# Reading an antibody's interface with a bacterial HNH endonuclease

The target, a bacterial HNH endonuclease or one domain of it: MTTTTSDFRNELIRLLAKAQEFGFIAVDINAGQIHRRVGDYPGKDHRMPACCAAMLGTMTLDDEIVVQPPSGKGARLTIRYRLPRPPVK

The starting antibody Fv: VH: QVQLVQSGAEVRKPGASVTVSCKTSGYTITFFELVWVRQAPGQGLEWMGVINPYNGKAYFAQKFKGRVTLTRDTSTSTVFMELSSLRSDDTAIYYCARLYLVLDDDGPYQYIDFWGQGTLVTVSS VL: DIVMTQSPLSLPVTPGEAASISCRSSQSLVNNKGLNALDWYLQKPGQSPQLLIYLASRRYTGVPHRFSGSGSGTEFTLKISRVEAEDVGVYYCMQSLEGRTFGQGTKVEIK

A model of the two together, with the target as the first chain:
């Protein structure tokens, strides 16, 4: 069973929502930590590019990249997300 | 690299007010809360309050309510602490510091990760 | 108000020896997530405080492994397995469950 971008996005959304409920105004999320929480990382079946794509695709103009890995899609990718998240239309 | 640079030493007489500034660099100030902590000569650390620089809301230790005002200017990445009705026992080093949010396996937690250099405020007659 | 009590208040040590600092709170520091809201800071002479340990036992980034924290609820301990000269200073515990309160500090110095 291969992890998908949707799996990574859902975990990211869950973590952001949890931090938002406690009233925090920002949180840093690392790609390696997300992938370990979803599964298959480290390991031969990892999908780090999909994890990074989910993280980047969830950004708004109010968010910042704090660590950009040399490849752009590595486990070091770290994004600072503004909270609360804007509502989904 | 994150830095918090505070304004210089101040001398005041009892009954006056003082403002200490804390200029941040290396991150966007509105992402994290800032705390103020003071230390009287030869004494321990004492928390004074916290400001959310995104919306400007502040909360204070009960001892300081009514005498401390925390404000910010996001365009200059600066937070201000004003202490009024000064007494000689307000002589202290005043620190600003950043509250960082870490996401633990069991949930979010805040700790103080960066401190300003401190500002000596001396209150003497 | 949560009261934080440290012991000892003064701790002279010989380099290479272990050191142990105790911190007690007037009430449990376990938050609604089961986490111990207790941090340790070091203030070296003439410097601002720096974070060592958060959540009772987690080392902050870059903190040497000779520093360890333990305990839960109302009783907490910071240990330095082999004290080095650069470890001198005042150590503070701090609760962050309700507001923030520091202990009185423990001065570690070379004898």

The site spans a helical patch (target L15, K18, A19 and F22), an adjoining loop (F24 and I25) and strands bearing V27, D28, E64, R80 and R82. Target R14, Q33 and R37 offer polar groups from the helices. Antibody residues are marked heavy or light, and numbering is sequential along each chain.

Every structure and effect here comes from a computer prediction, and none is confirmed by experiment. Each variant is made from the running best, initially the starting design, and compared with it.

## The heavy loops along the target's strands

The first variant combines heavy F32V and D105T. Heavy F32 rests against target R80, while heavy D105 forms a salt bridge with target R37. Predicted binding is far weaker, and both mutations are dropped. The model cannot place the antibody reliably, so lost packing and lost charge both remain possible causes.

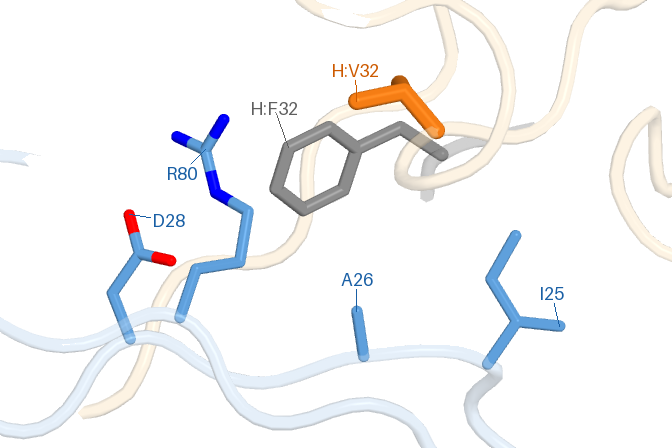
Heavy F32V near target A26, D28 and R80, with the old side chain gray, the new one orange and target residues blue. Here and below, any dashes link polar atoms that lie close in one sampled model; the text follows the consensus of the predictions, so the two can differ.

Heavy F31H changes a ring nestled among target A26, E64, R80 and R82. This is predicted to impair binding severely, and the phenylalanine stays. No dependable arrangement emerges; the smaller, more polar histidine may be a poor match for alanine and the carbon stems of those charged side chains.

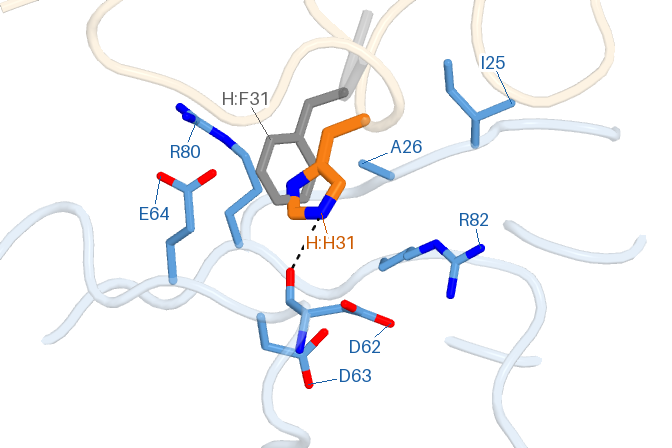
Heavy F31H beside target A26, E64, R80 and R82.

Heavy N55D puts a negative charge at a CDR-H2 position with no consistent target contact. Predicted binding is essentially unchanged, and the running best stands. Aspartate finds no partner either, which probably explains the indifference.

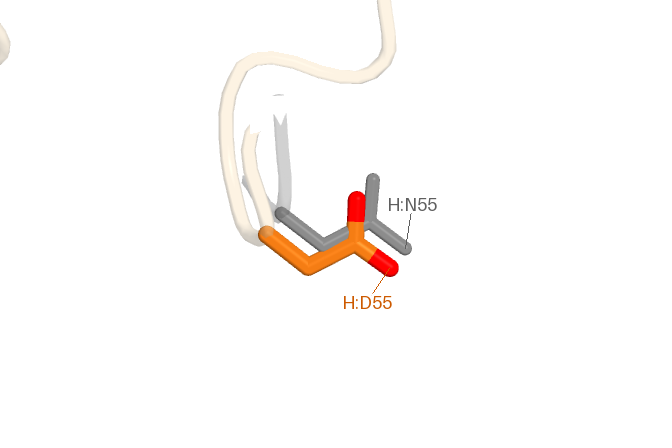
Heavy N55D, with no target residue near enough to draw.

Heavy Y54Q and Y100N replace two tyrosines. The former lies against target R82, and the latter both touches and hydrogen-bonds to target D28. The pair is expected to hurt badly and is discarded. Heavy Q54 still touches target R82 and adds a hydrogen bond, whereas heavy N100 loses steady contact. Letting go of target D28 is a plausible cause, though neither mutation is tested alone.

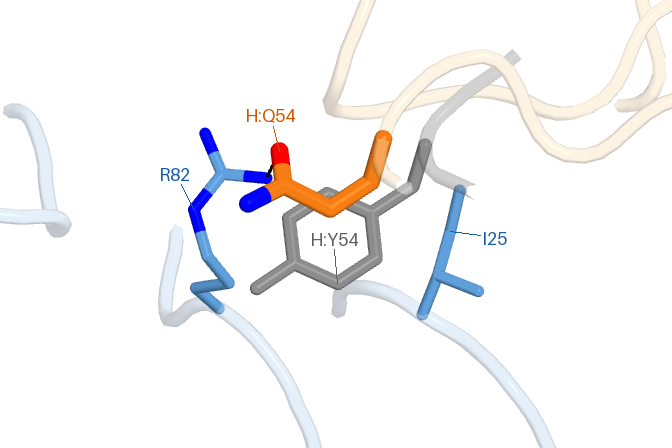
Heavy Y54Q with target I25 and R82.

Heavy F32Y adds a hydroxyl to the ring that meets target R80. By the model, this variant is much less likely to bind, and it is set aside. Its placement is too uncertain to read contacts from. Both replacements tried here accompany steep losses, suggesting a close fit for phenylalanine, although only tyrosine is tested by itself.

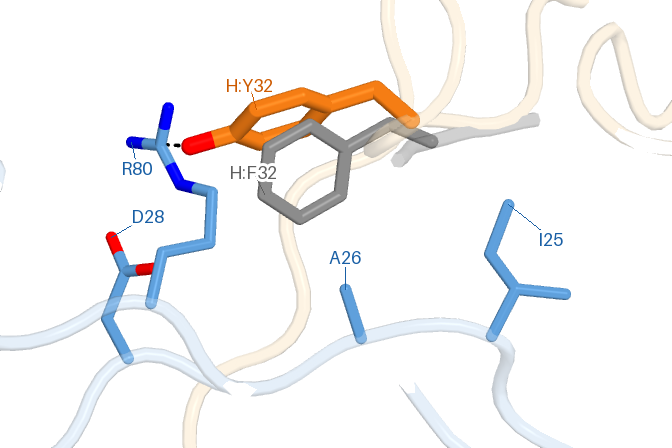
Heavy F32Y near target I25, A26, D28 and R80.

## The flanks at target F22 and R82

Light K33Q removes a positive charge from a CDR-L1 residue that leans on target F22. Predicted binding is stronger, and the variant becomes the running best. Glutamine preserves that contact, while heavy D106 gains a backbone hydrogen bond to target K18. A neutral side chain may sit more comfortably near that target lysine.

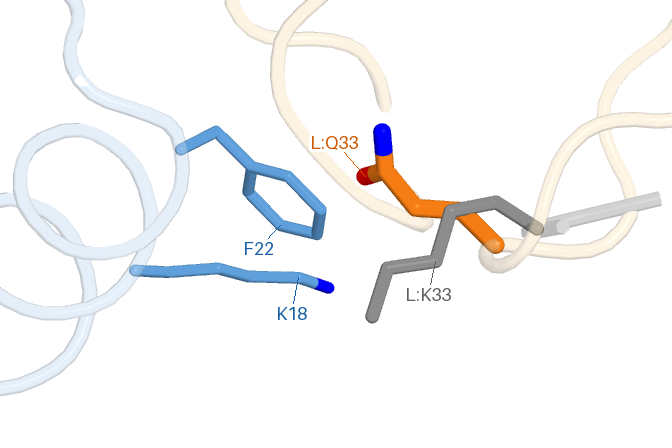
Light K33Q beside target K18 and F22.

Heavy T30I replaces a threonine that hydrogen-bonds to target R82 through both backbone and side chain. The model predicts far weaker binding, so threonine is retained. Isoleucine merely grazes target I25, and the bond between heavy D106 and target K18 also disappears. Lacking a hydroxyl, isoleucine probably cannot hold this part of the loop against the arginine.

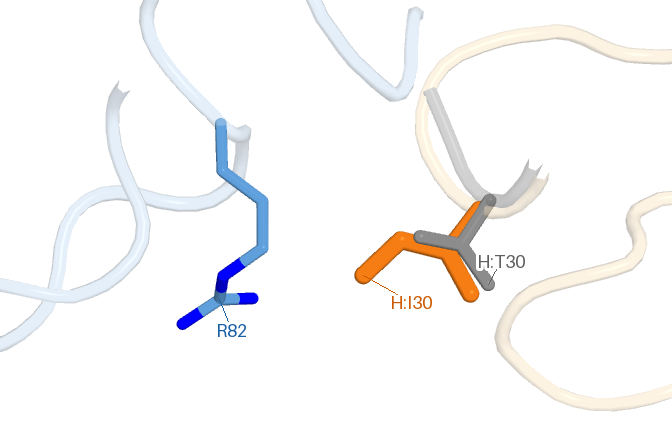
Heavy T30I with target R82.

## CDR-H3 at the hydrophobic patch, and CDR-H1 at target E64

Heavy P108M and Q110M arrive together. In the running best, the proline contacts target K18, A19, F22 and F24, and the glutamine lies against target F24. The pair is predicted to improve binding, and both are carried forward.

Heavy M108 trades target F22 for L15, while heavy M110 stays on target F24. Heavy L103 shifts from target V27 to Q33, and heavy D106 loses its bond to target K18. Flexible, nonpolar methionines plausibly mould to this greasy surface well enough to offset the losses, but the credit cannot be divided between them.

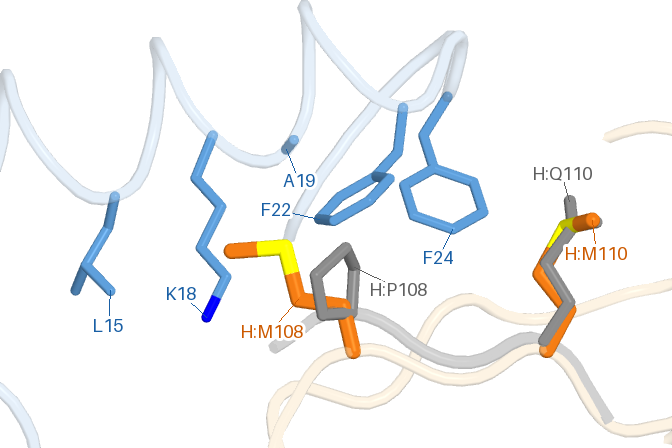
Heavy P108M and Q110M against target L15, K18, A19, F22 and F24.

Heavy L103I moves the branch point of a residue that touches target L15 and Q33 and makes a backbone hydrogen bond to the latter. Expected binding holds about level, and leucine remains. Isoleucine settles on target V27 instead, so the patch seems to accommodate more than one nonpolar fit.

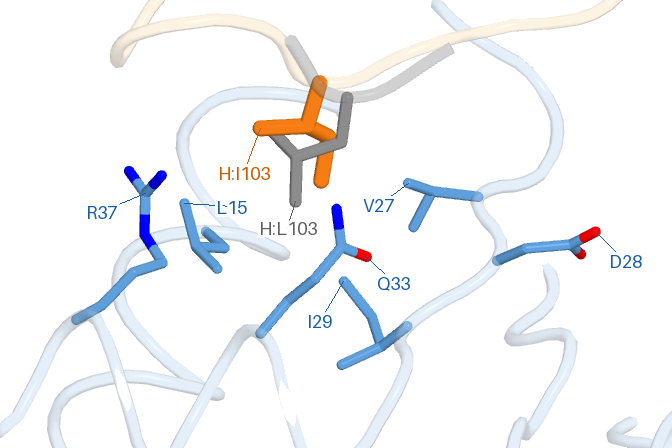
Heavy L103I among target L15, V27, I29 and Q33.

In CDR-H1, heavy T28Y replaces a hydrogen-bond partner of target E64. Predicted binding becomes much weaker, and the mutation is rejected. Tyrosine rests against the glutamate without the bond, probably because its hydroxyl sits too far from the backbone to stand in for threonine's.

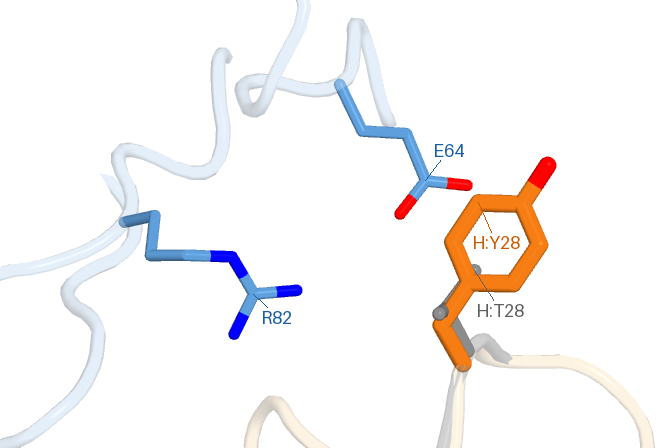
Heavy T28Y near target E64 and R82.

Heavy L103Q and M108V alter the leucine on target L15 and Q33 and the methionine on target L15, K18, A19 and F24. Together they are expected to hurt greatly, and neither is kept.

Heavy Q103 touches target L15 and V27 and hydrogen-bonds to the L15 backbone. Heavy V108 meets target A19, F22 and F24 but no longer reaches L15 or K18. Elsewhere, heavy D105 regains its salt bridge to target R37, and light N32 settles against target F22. Added contacts evidently need not mean a better design: burying a polar amide, shortening the methionine, or both may cost more.

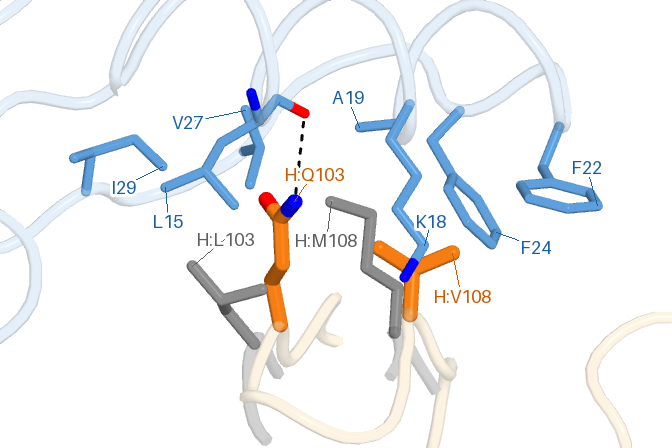
Heavy L103Q and M108V with target L15, A19, F22, F24 and V27.

## Around target F22, I25 and R37

Light N32S shortens a residue that only brushes target F22. Predicted binding scarcely moves, and the running best is unchanged. Serine makes the same glancing contact, suggesting that little depends on this side chain.

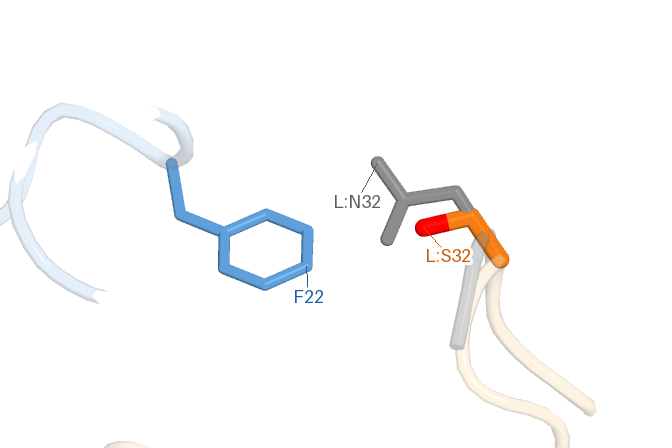
Light N32S beside target F22.

Heavy Y27F and N52Q change a tyrosine that skims target R80 and an asparagine that sits against target I25. The model rates this variant less likely to bind, and it is dropped. Neither new residue holds a consistent contact. The longer glutamine may fit poorly beside target I25, though the missing tyrosine hydroxyl could also matter.

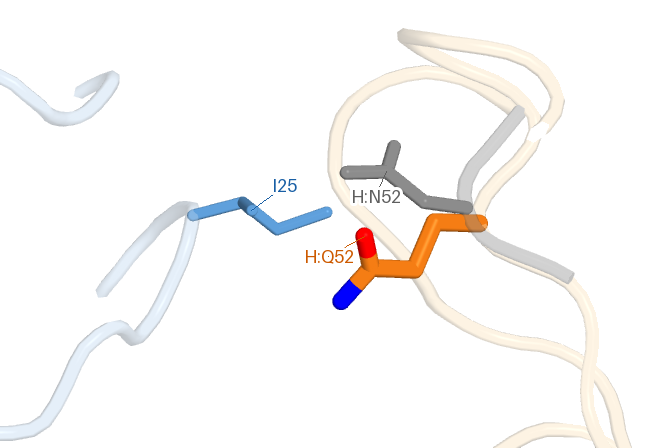
Heavy N52Q with target I25.

Light N32G removes the side chain at the fringe of target F22. This is expected neither to help nor to hurt appreciably, so asparagine stays. Glycine has no lasting contact, which, like the serine result, suggests a dispensable interaction.

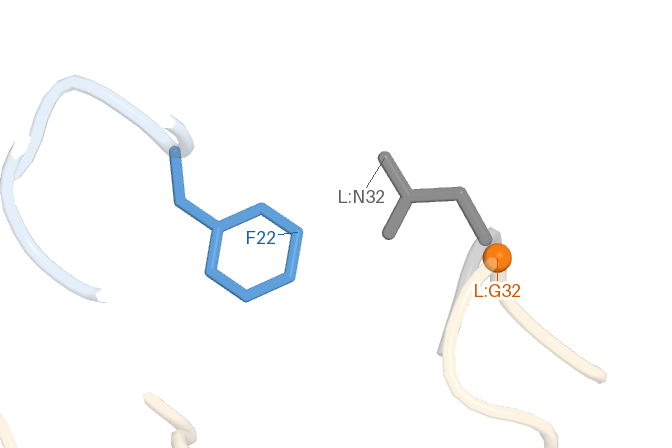
Light N32G near target F22.

Heavy D105G removes an aspartate that, in the running best, only just reaches target R37. The mutation is predicted to improve binding and is adopted. Glycine makes a backbone hydrogen bond to that arginine, while heavy D106 gains a salt bridge to target R14 and recovers its backbone bond to K18.

Heavy L103 returns to target V27, giving up target L15 and its bond to Q33, and heavy D104 loses a backbone bond to target R37. Glycine's flexibility may let the loop rearrange so that the neighbouring aspartate is better placed.

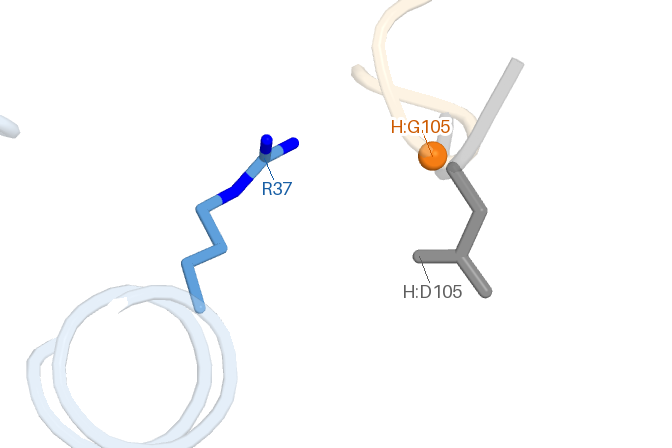
Heavy D105G with target R37.

## The whole interface

The overall best design: VH: QVQLVQSGAEVRKPGASVTVSCKTSGYTITFFELVWVRQAPGQGLEWMGVINPYNGKAYFAQKFKGRVTLTRDTSTSTVFMELSSLRSDDTAIYYCARLYLVLDGDGMYMYIDFWGQGTLVTVSS VL: DIVMTQSPLSLPVTPGEAASISCRSSQSLVNNQGLNALDWYLQKPGQSPQLLIYLASRRYTGVPHRFSGSGSGTEFTLKISRVEAEDVGVYYCMQSLEGRTFGQGTKVEIK

It carries light K33Q and heavy D105G, P108M and Q110M. Its predicted binding is far stronger than that of the starting design, and its interface is modelled with confidence.

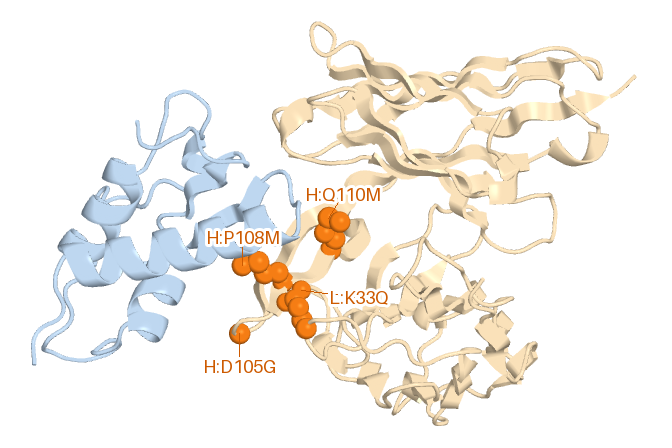
The final complex, with the target pale blue, the antibody pale orange and side chains that differ from the start as orange spheres.

Along the strands, the predictions favor small hydroxyl-bearing residues at heavy 28 and 30, bonded to target E64 and R82, and phenylalanines at heavy 31 and 32. They also support keeping heavy N52, Y54 and Y100 against target I25, R82 and D28, respectively, although that evidence comes from paired mutations.

Over the hydrophobic patch, they favor leucine or isoleucine at heavy 103 and the methionine pair at heavy 108 and 110. Near the basic helical residues, they prefer neutral glutamine at light 33 and glycine at heavy 105, with heavy D106 pairing with target R14 and R37. Heavy 55 and light 32 appear tolerant. The changes to avoid, by the model, are bulkier replacements for the CDR-H1 threonines, more polar rings in place of its phenylalanines and, less certainly, polar or shortened side chains on the hydrophobic patch.